The starting design was a nanobody modelled against an acyltransferase from Pseudomonadota (possibly a single domain of it), resting on the target's strands and neighbouring loops with all three CDRs and part of its framework.

Target sequence: TNVRHADVSLGKQVIVGSGSVILPGIKLYDGAAIGALSMVTKNCDAFGVYLGAPAKKIKERKRDLLNLELEIKN

Starting nanobody: DVQLVESGGGLVQPGGSLRLSCAASGDISNILADGWYRQAPGKQRELVATIFDDGSTQYADSVKGRFTISRDNAKNTVYLQMNSLRPEDTAVYYCNAFKEISDESDYMYWGQGTLVTVSS

The two are predicted to dock like this:
């Protein structure tokens, strides 16, 4: 019987917005940020900002930021 | 800050059409994406459609072929054309704007919602 494992891996300073779904086996590299209600179907580049279903990279942040921030106003 | 005001909701029979509008005002610079979401009673809010600043669009599978998102930059207004409406499309529809505040900070702004009821 074959058993398959599909862990989700999160780097440092990763922000995942409320209600987002990350598919099994996906890696979110350091500094990645995911907007609310997104579906992440591919690995997210370091310091990339993603939004949508499927999540699309819409911006890249500077690598030397001390604190990465994604604020969501209702 | 960005203010979003939805309009165009109402009561419509199955198979009918409605066009929702989302007028944006305030500091509307650097909006990277606009979207429509909906929430039916007792359910979680779900993404319906997104239009990105490059003009590309995405749709939920449940609405593909029936709904169309578009943007009029001169009017700062995003539209959702809803055709072939079904009772399961009944929900409060919310527009959303994803805005870059700085290199380090982004915000998602929401409207107050407009009710769409599809009922015979």
């Amino acid at each position: 019987t074959n058993v398959r494992h599909a862990d989700v891996s999160l780097g440092k300073q990763v922000i995942v917005g409320s209600g987002s779904v990350i598919l099994p086996g996906i890696k979110l590299y350091d500094g990645a940020a995911i907007g609310a209600l997104s579906m992440v179907t591919k690995n997210c580049d370091a310091f990339g900002v993603y939004l949508g279903a499927p999540a699309k990279k819409i911006k890249e942040r500077k690598r030397d930021l001390l604190n990465l921030e994604l604020e969501i106003k209702n | 800050d960005v203010q979003l005001v939805e309009s165009g909701g109402g009561l419509v029979q199955p198979g009918g059409s409605l066009r929702l509008s989302c007028a944006a005002s305030g500091d509307i610079s650097n909006i990277l994406a606009d979207g429509w979401y909906r929430q039916a009673p007792g359910k979680q809010r779900e993404l319906v459609a997104t239009i990105f600043d490059d003009g590309s669009t995405q749709y939920a599978d449940s609405v593909k072929g029936r709904f169309t998102i578009s943007r009029d930059n001169a009017k700062n207004t995003v539209y959702l054309q809803m055709n072939s409406l079904r009772p399961e499309d009944t929900a409060v529809y919310y527009c959303n704007a994803f805005k870059e505040i700085s290199d380090e900070s982004d915000y998602m702004y929401w409207g107050q919602g407009t009710l769409v009821t599809v009922s015979s």

All structures and outcomes here came from computation, and none was measured in an experiment. Residues are numbered sequentially along each chain, not by an antibody scheme.

The nanobody's Leu32 (CDR1), Phe52 (CDR2), and Phe98 and Met108 (CDR3) covered a hydrophobic patch around target Val49, Leu51 and Ile58. Polar contacts bordered it: Asp54 and Ser56 of CDR2 met target Lys56, while an acidic stretch of CDR3 faced target Lys59, Arg61 and Lys62. Each variant was compared with the reference, the best design up to that point.

The first variant put leucine in place of Glu100 and lysine in place of Tyr109, both in CDR3, and came out far behind in the prediction. Glu100 had formed a salt bridge with target Lys59, which leucine cannot do, while Tyr109 had no stable partner. The variant could not be placed reliably, so its own contacts were unknown.

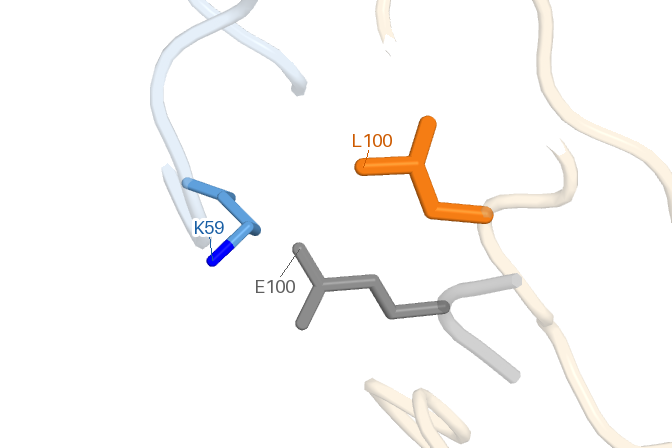
Leucine in place of Glu100 near target Lys59, with the old side chain in gray, the new in orange and the target in blue. Only one of the repeated predictions is pictured each time, with dashes for its possible hydrogen bonds; the text counts only contacts that most of the models share.

With tyrosine in place of Asp54 and glutamine in place of Met108, predicted binding was much weaker. Asp54 had paired with target Lys56, and Met108 had rested against target Gly35, Ala36 and Leu51. No dependable pose emerged; losing either the charge or the nonpolar contact could have been responsible.

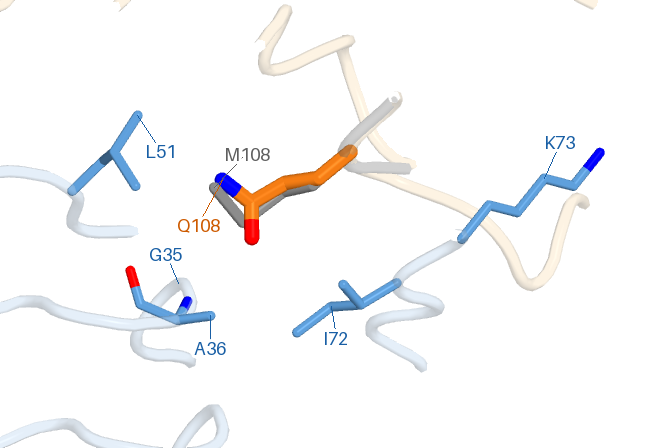
Glutamine in place of Met108, with target Gly35, Ala36 and Leu51.

Asparagine in place of Ser56, together with phenylalanine in place of Tyr107 in CDR3, was predicted to bind far worse. Ser56 had hydrogen-bonded to target Lys56, and Tyr107 had made no lasting contact. With the new pose uncertain, the contacts did not explain why such mild replacements cost so much.

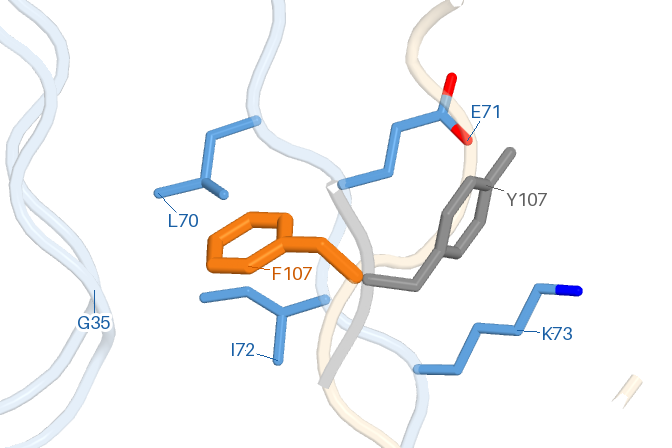
Phenylalanine in place of Tyr107, with target Leu70 through Lys73.

Next came aspartate in place of Phe52 and alanine in place of Tyr107, a pair expected to hurt. The Phe52 ring had lain against target Leu51, Lys56 and Ile58. A small, charged side chain probably suited that largely greasy surface poorly, though there was no trustworthy pose to check.

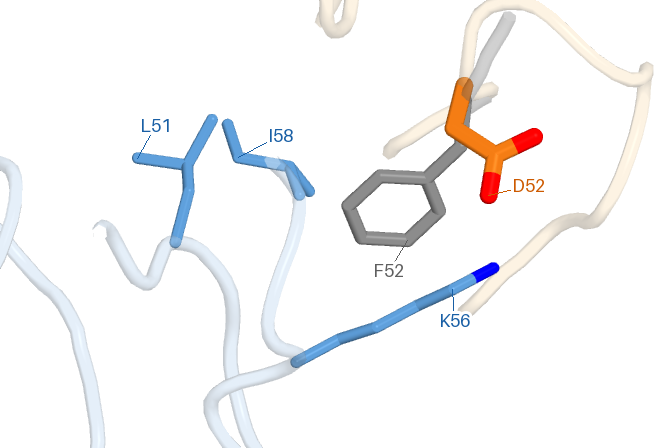
Aspartate in place of Phe52, with target Leu51, Lys56 and Ile58.

A CDR3 variant with isoleucine in place of Phe98 and tyrosine in place of Glu104 was inferior by the score. Phe98 had covered target Val49, Leu51 and Ile58; Glu104 had touched target Leu65 and bonded through its backbone to target Arg61. Isoleucine may have covered less of the patch, but the pose was unresolved.

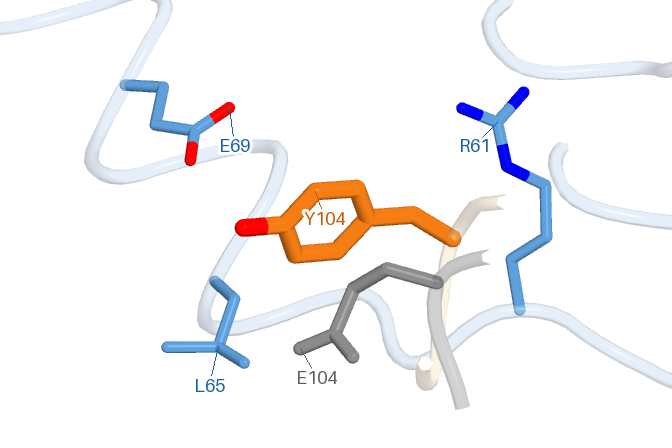
Tyrosine in place of Glu104, with target Arg61, Leu65 and Glu69.

Glutamine in place of Phe52 and leucine in place of Glu104 left predicted binding much weaker. The nanobody found no convincing position. Trading the ring over target Leu51 and Ile58 for a polar amide was a plausible cause, inseparable here from the CDR3 replacement.

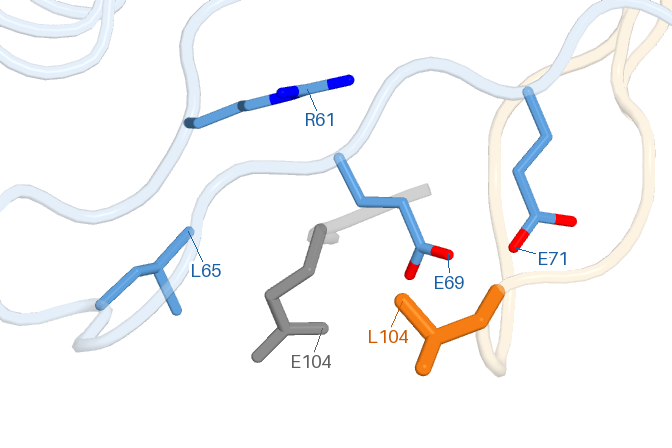
Leucine in place of Glu104, with target Arg61, Leu65, Glu69 and Glu71.

Tyrosine in place of Phe52, with glutamate in place of Asp106 in CDR3, came out about level in the prediction. Tyrosine stayed against target Lys56 and Ile58 and hydrogen-bonded to the backbone of target Leu51. Glutamate preserved the salt bridges to target Lys59 and Arg61 and reached target Val49. Retaining the ring and the charge apparently sufficed, but the reference did not change.

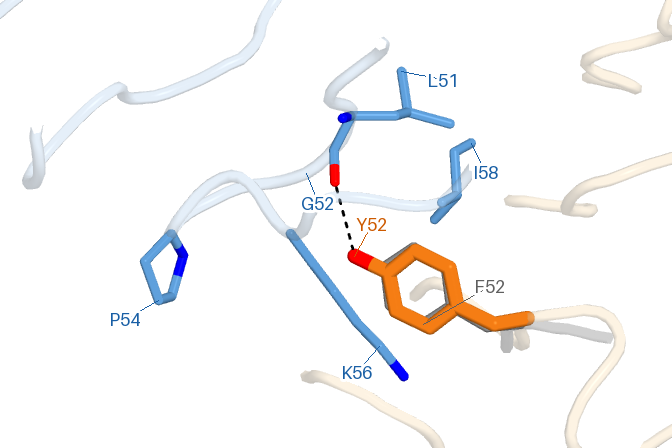
Tyrosine in place of Phe52, with target Leu51, Lys56 and Ile58.

The variant carrying arginine in place of Phe52 and isoleucine in place of Glu100 was far inferior by the score. It had no reliable pose. Charge offered a possible reason, since it added a positive group near target Lys56 and removed a negative partner of target Lys59.

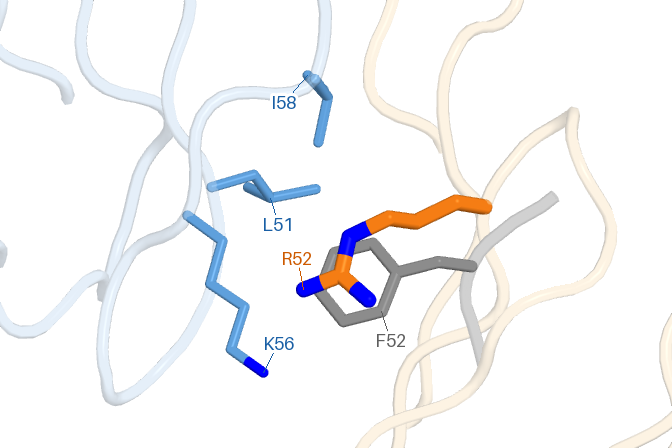
Arginine in place of Phe52, with target Leu51, Lys56 and Ile58.

Serine in place of Glu100 and arginine in place of Tyr107 came out ahead in the prediction, and both entered the reference. Serine still touched target Lys59, exchanging the salt bridge for a hydrogen bond, and binder Asp103 gained contact with target Arg61. Arg107, like the tyrosine, had no consistent partner. Neither replacement could be credited alone, but position 100 evidently did not require a charge.

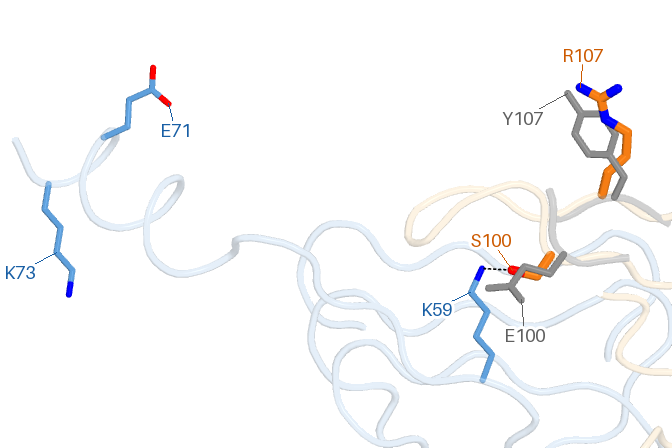
Serine in place of Glu100 and arginine in place of Tyr107, with target Lys59, Glu71 and Lys73.

Valine in place of Leu32 and glutamate in place of Asp54 were together expected to hurt badly. Leu32 had leaned on target Ile58 and Lys59, and Asp54 had bridged to target Lys56. Both replacements kept the chemistry but altered the reach, so length may have mattered, although the new pose was uncertain.

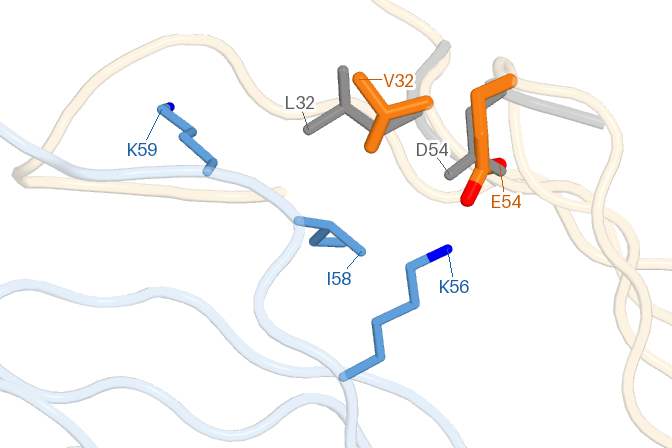
Valine in place of Leu32 and glutamate in place of Asp54, with target Lys56, Ile58 and Lys59.

With proline in place of Phe52 and aspartate in place of Ser105 in CDR3, the nanobody was predicted to bind far worse. Ser105 had only grazed target Lys59, whereas Phe52 had covered target Lys56 and Ile58. Proline removed the aromatic surface and may have distorted CDR2; no clear pose remained.

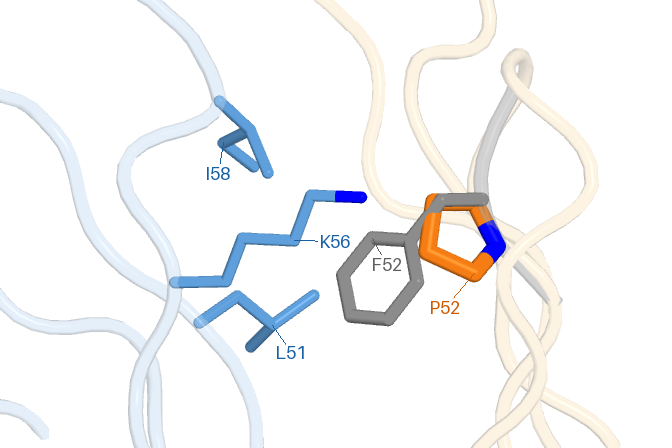
Proline in place of Phe52, with target Leu51, Lys56 and Ile58.

Isoleucine in place of Thr57 in CDR2 and lysine in place of Glu104 made predicted binding much stronger, and both were carried forward. Glu104 had merely brushed target Arg61. Lys104 lay along target Leu65, Leu68 and Leu70 and formed a backbone-to-backbone hydrogen bond with target Glu71. Binder Phe98 and Ser105 also reached target Ile72 and Glu71 respectively, while binder Asp103 lost contacts.

Lysine's long, positively tipped chain plausibly suited this stretch of leucines and acids. Position 57 made no steady contact before or after, though an indirect contribution could not be excluded.

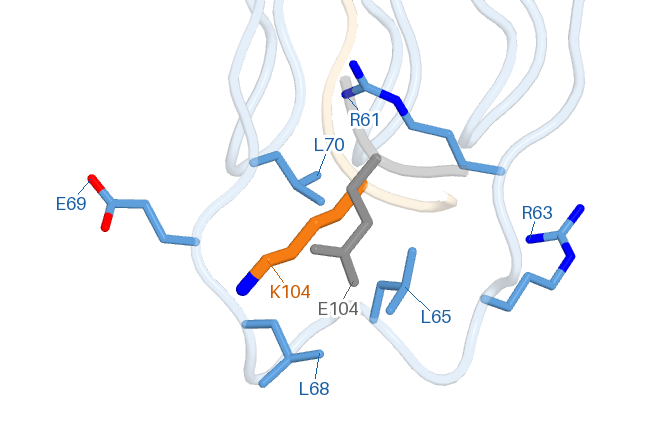
Lysine in place of Glu104, with target Arg61, Leu65, Leu68 and Leu70.

Aspartate in place of Ser102, a lone CDR3 replacement, was superior by the score and joined the reference. Its backbone bond to target Lys59 was unchanged, suggesting an indirect effect on the loop. Binder Asp103 gained a backbone bond with target Lys62, and binder Phe98 traded target Ile72 for Leu70. Binder Lys104 picked up target Lys62 while releasing Leu65 and Glu71.

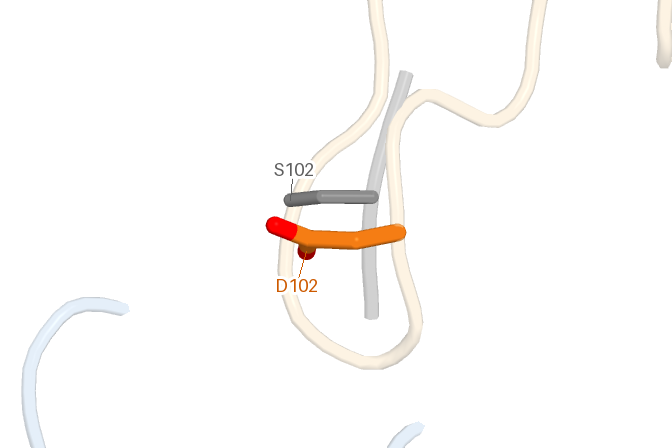
Aspartate in place of the nanobody's Ser102.

Arginine in place of both Ser100 and Lys104 fell far behind in the prediction. In the reference, Lys104 had a salt bridge to target Asp64, hydrogen bonds to the backbone of target Leu66 and Glu69, and close packing around it. The bulkier arginine tip may not have fitted, or Arg100 may have repelled target Lys59. No dependable pose distinguished these possibilities.

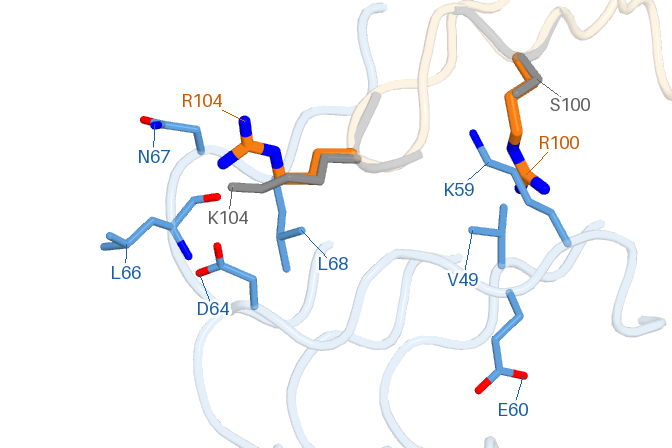
Arginine in place of Ser100 and Lys104, with target Lys59, Asp64 and Leu66 through Leu68.

Predicted binding was much weaker with leucine in place of Phe98 and tyrosine in place of Lys104. Leucine kept target Leu51 but lost Val49, Ile58 and Leu70. Tyrosine offered target Asp64 a hydrogen bond instead of a salt bridge, and binder Asp106 lost its backbone pairing with target Glu69 and Glu71. Either replacement could have loosened CDR3.

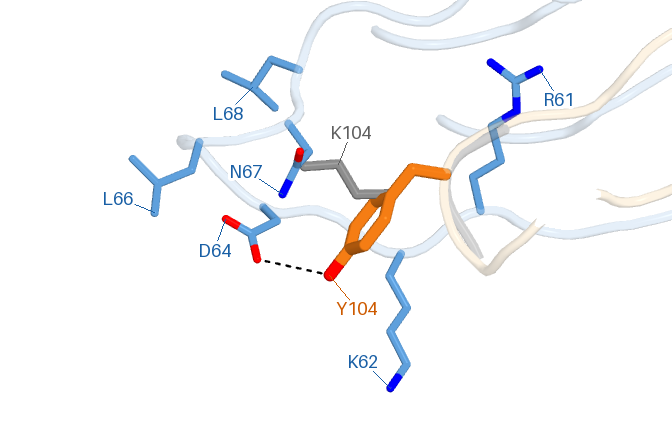
Tyrosine in place of Lys104, with target Arg61, Lys62, Asp64 and Asn67.

Asparagine in place of Arg107, on its own, was predicted to bind far worse. By this stage Arg107 lay against target Glu71 and Lys73, forming a salt bridge with the glutamate. The shorter, neutral asparagine held neither, and binder Phe98 and Lys104 lost contacts too, suggesting that arginine helped seat the whole loop.

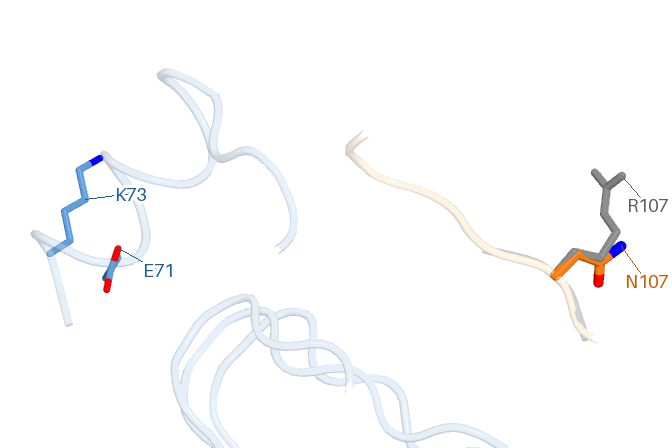
Asparagine in place of Arg107, with target Glu71 and Lys73.

Combining isoleucine in place of Lys104 with glycine in place of Arg107 gave a variant far inferior by the score. Neither new residue held the target, so the salt bridges to its Asp64 and Glu71 vanished. The nanobody shifted, bringing its Ile101 onto target Ile15 and Ala33, which apparently did not compensate.

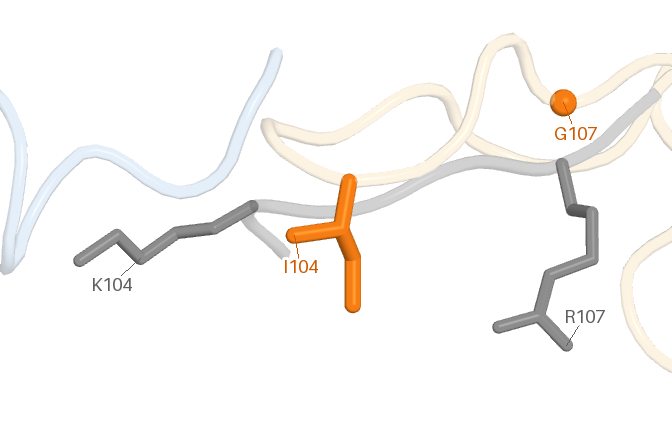
Isoleucine in place of Lys104 and glycine in place of Arg107 in the nanobody.

Proline in place of Ser105 was expected to hurt greatly. The serine's backbone bond to target Lys59 disappeared, as did those from binder Asp102 and Asp103 to target Lys59 and Lys62, although Asp102 gained a salt bridge to that same Lys59. Proline's rigid ring probably forced the loop into a less suitable shape.

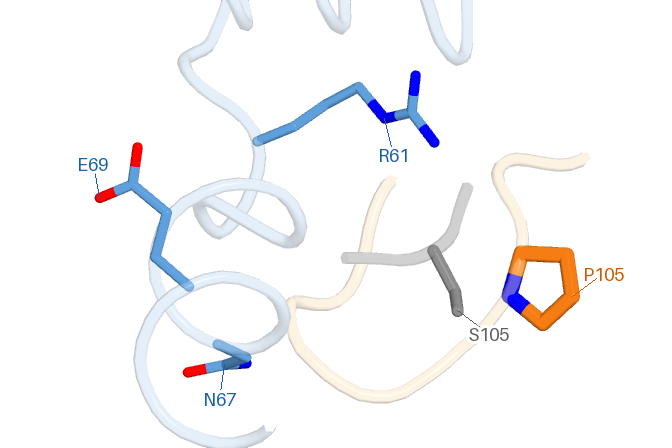
Proline in place of Ser105, with target Arg61, Asn67 and Glu69.

Glycine in place of Ser100 and lysine in place of Arg107 came out far behind in the prediction. Glycine, lacking serine's hydroxyl, scarcely reached target Lys59. Lysine kept the positive charge yet lost hold of target Glu71 and Lys73, hinting that arginine's shape mattered, though the two effects were not separated.

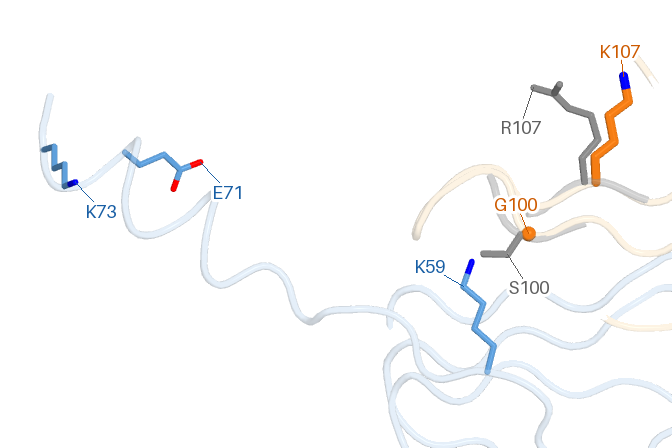
Glycine in place of Ser100 and lysine in place of Arg107, with target Lys59, Glu71 and Lys73.

The best design overall therefore carried Ile57, Ser100, Asp102, Lys104 and Arg107. It was predicted to bind far better than the starting nanobody, with a confidently modelled interface.

Final nanobody: DVQLVESGGGLVQPGGSLRLSCAASGDISNILADGWYRQAPGKQRELVATIFDDGSIQYADSVKGRFTISRDNAKNTVYLQMNSLRPEDTAVYYCNAFKSIDDKSDRMYWGQGTLVTVSS

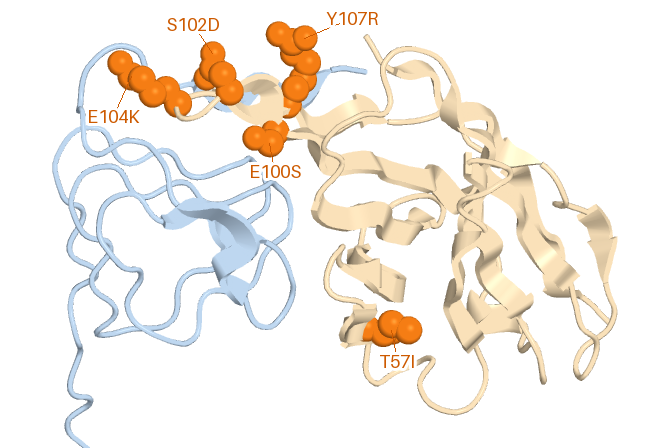
The final complex, with the target in pale blue, the binder in pale orange and the replaced side chains as orange spheres.

The predictions favored a binder with aromatic rings at positions 52 and 98 over the target's Leu51 and Ile58, with tyrosine tolerated at 52. Around them, they favored keeping nonpolar Leu32 and Met108, Asp54 and Ser56 for target Lys56, a small hydrogen-bonding residue at 100 for target Lys59, and an acid at 106 for target Lys59 and Arg61. Aspartate at 102 helped, seemingly indirectly.

They also favored a CDR3 that engaged the target's C-terminal stretch: lysine at 104 for target Asp64, arginine at 107 for target Glu71, and backbone pairing from binder positions 104, 106, 108 and framework 110 to target Glu69, Glu71 and Lys73. The clearest things to avoid were proline at 105 and asparagine at 107. Paired replacements also argued, less directly, against losing either aromatic ring, putting a bulky hydrophobic or positive residue at 100, or exchanging Lys104.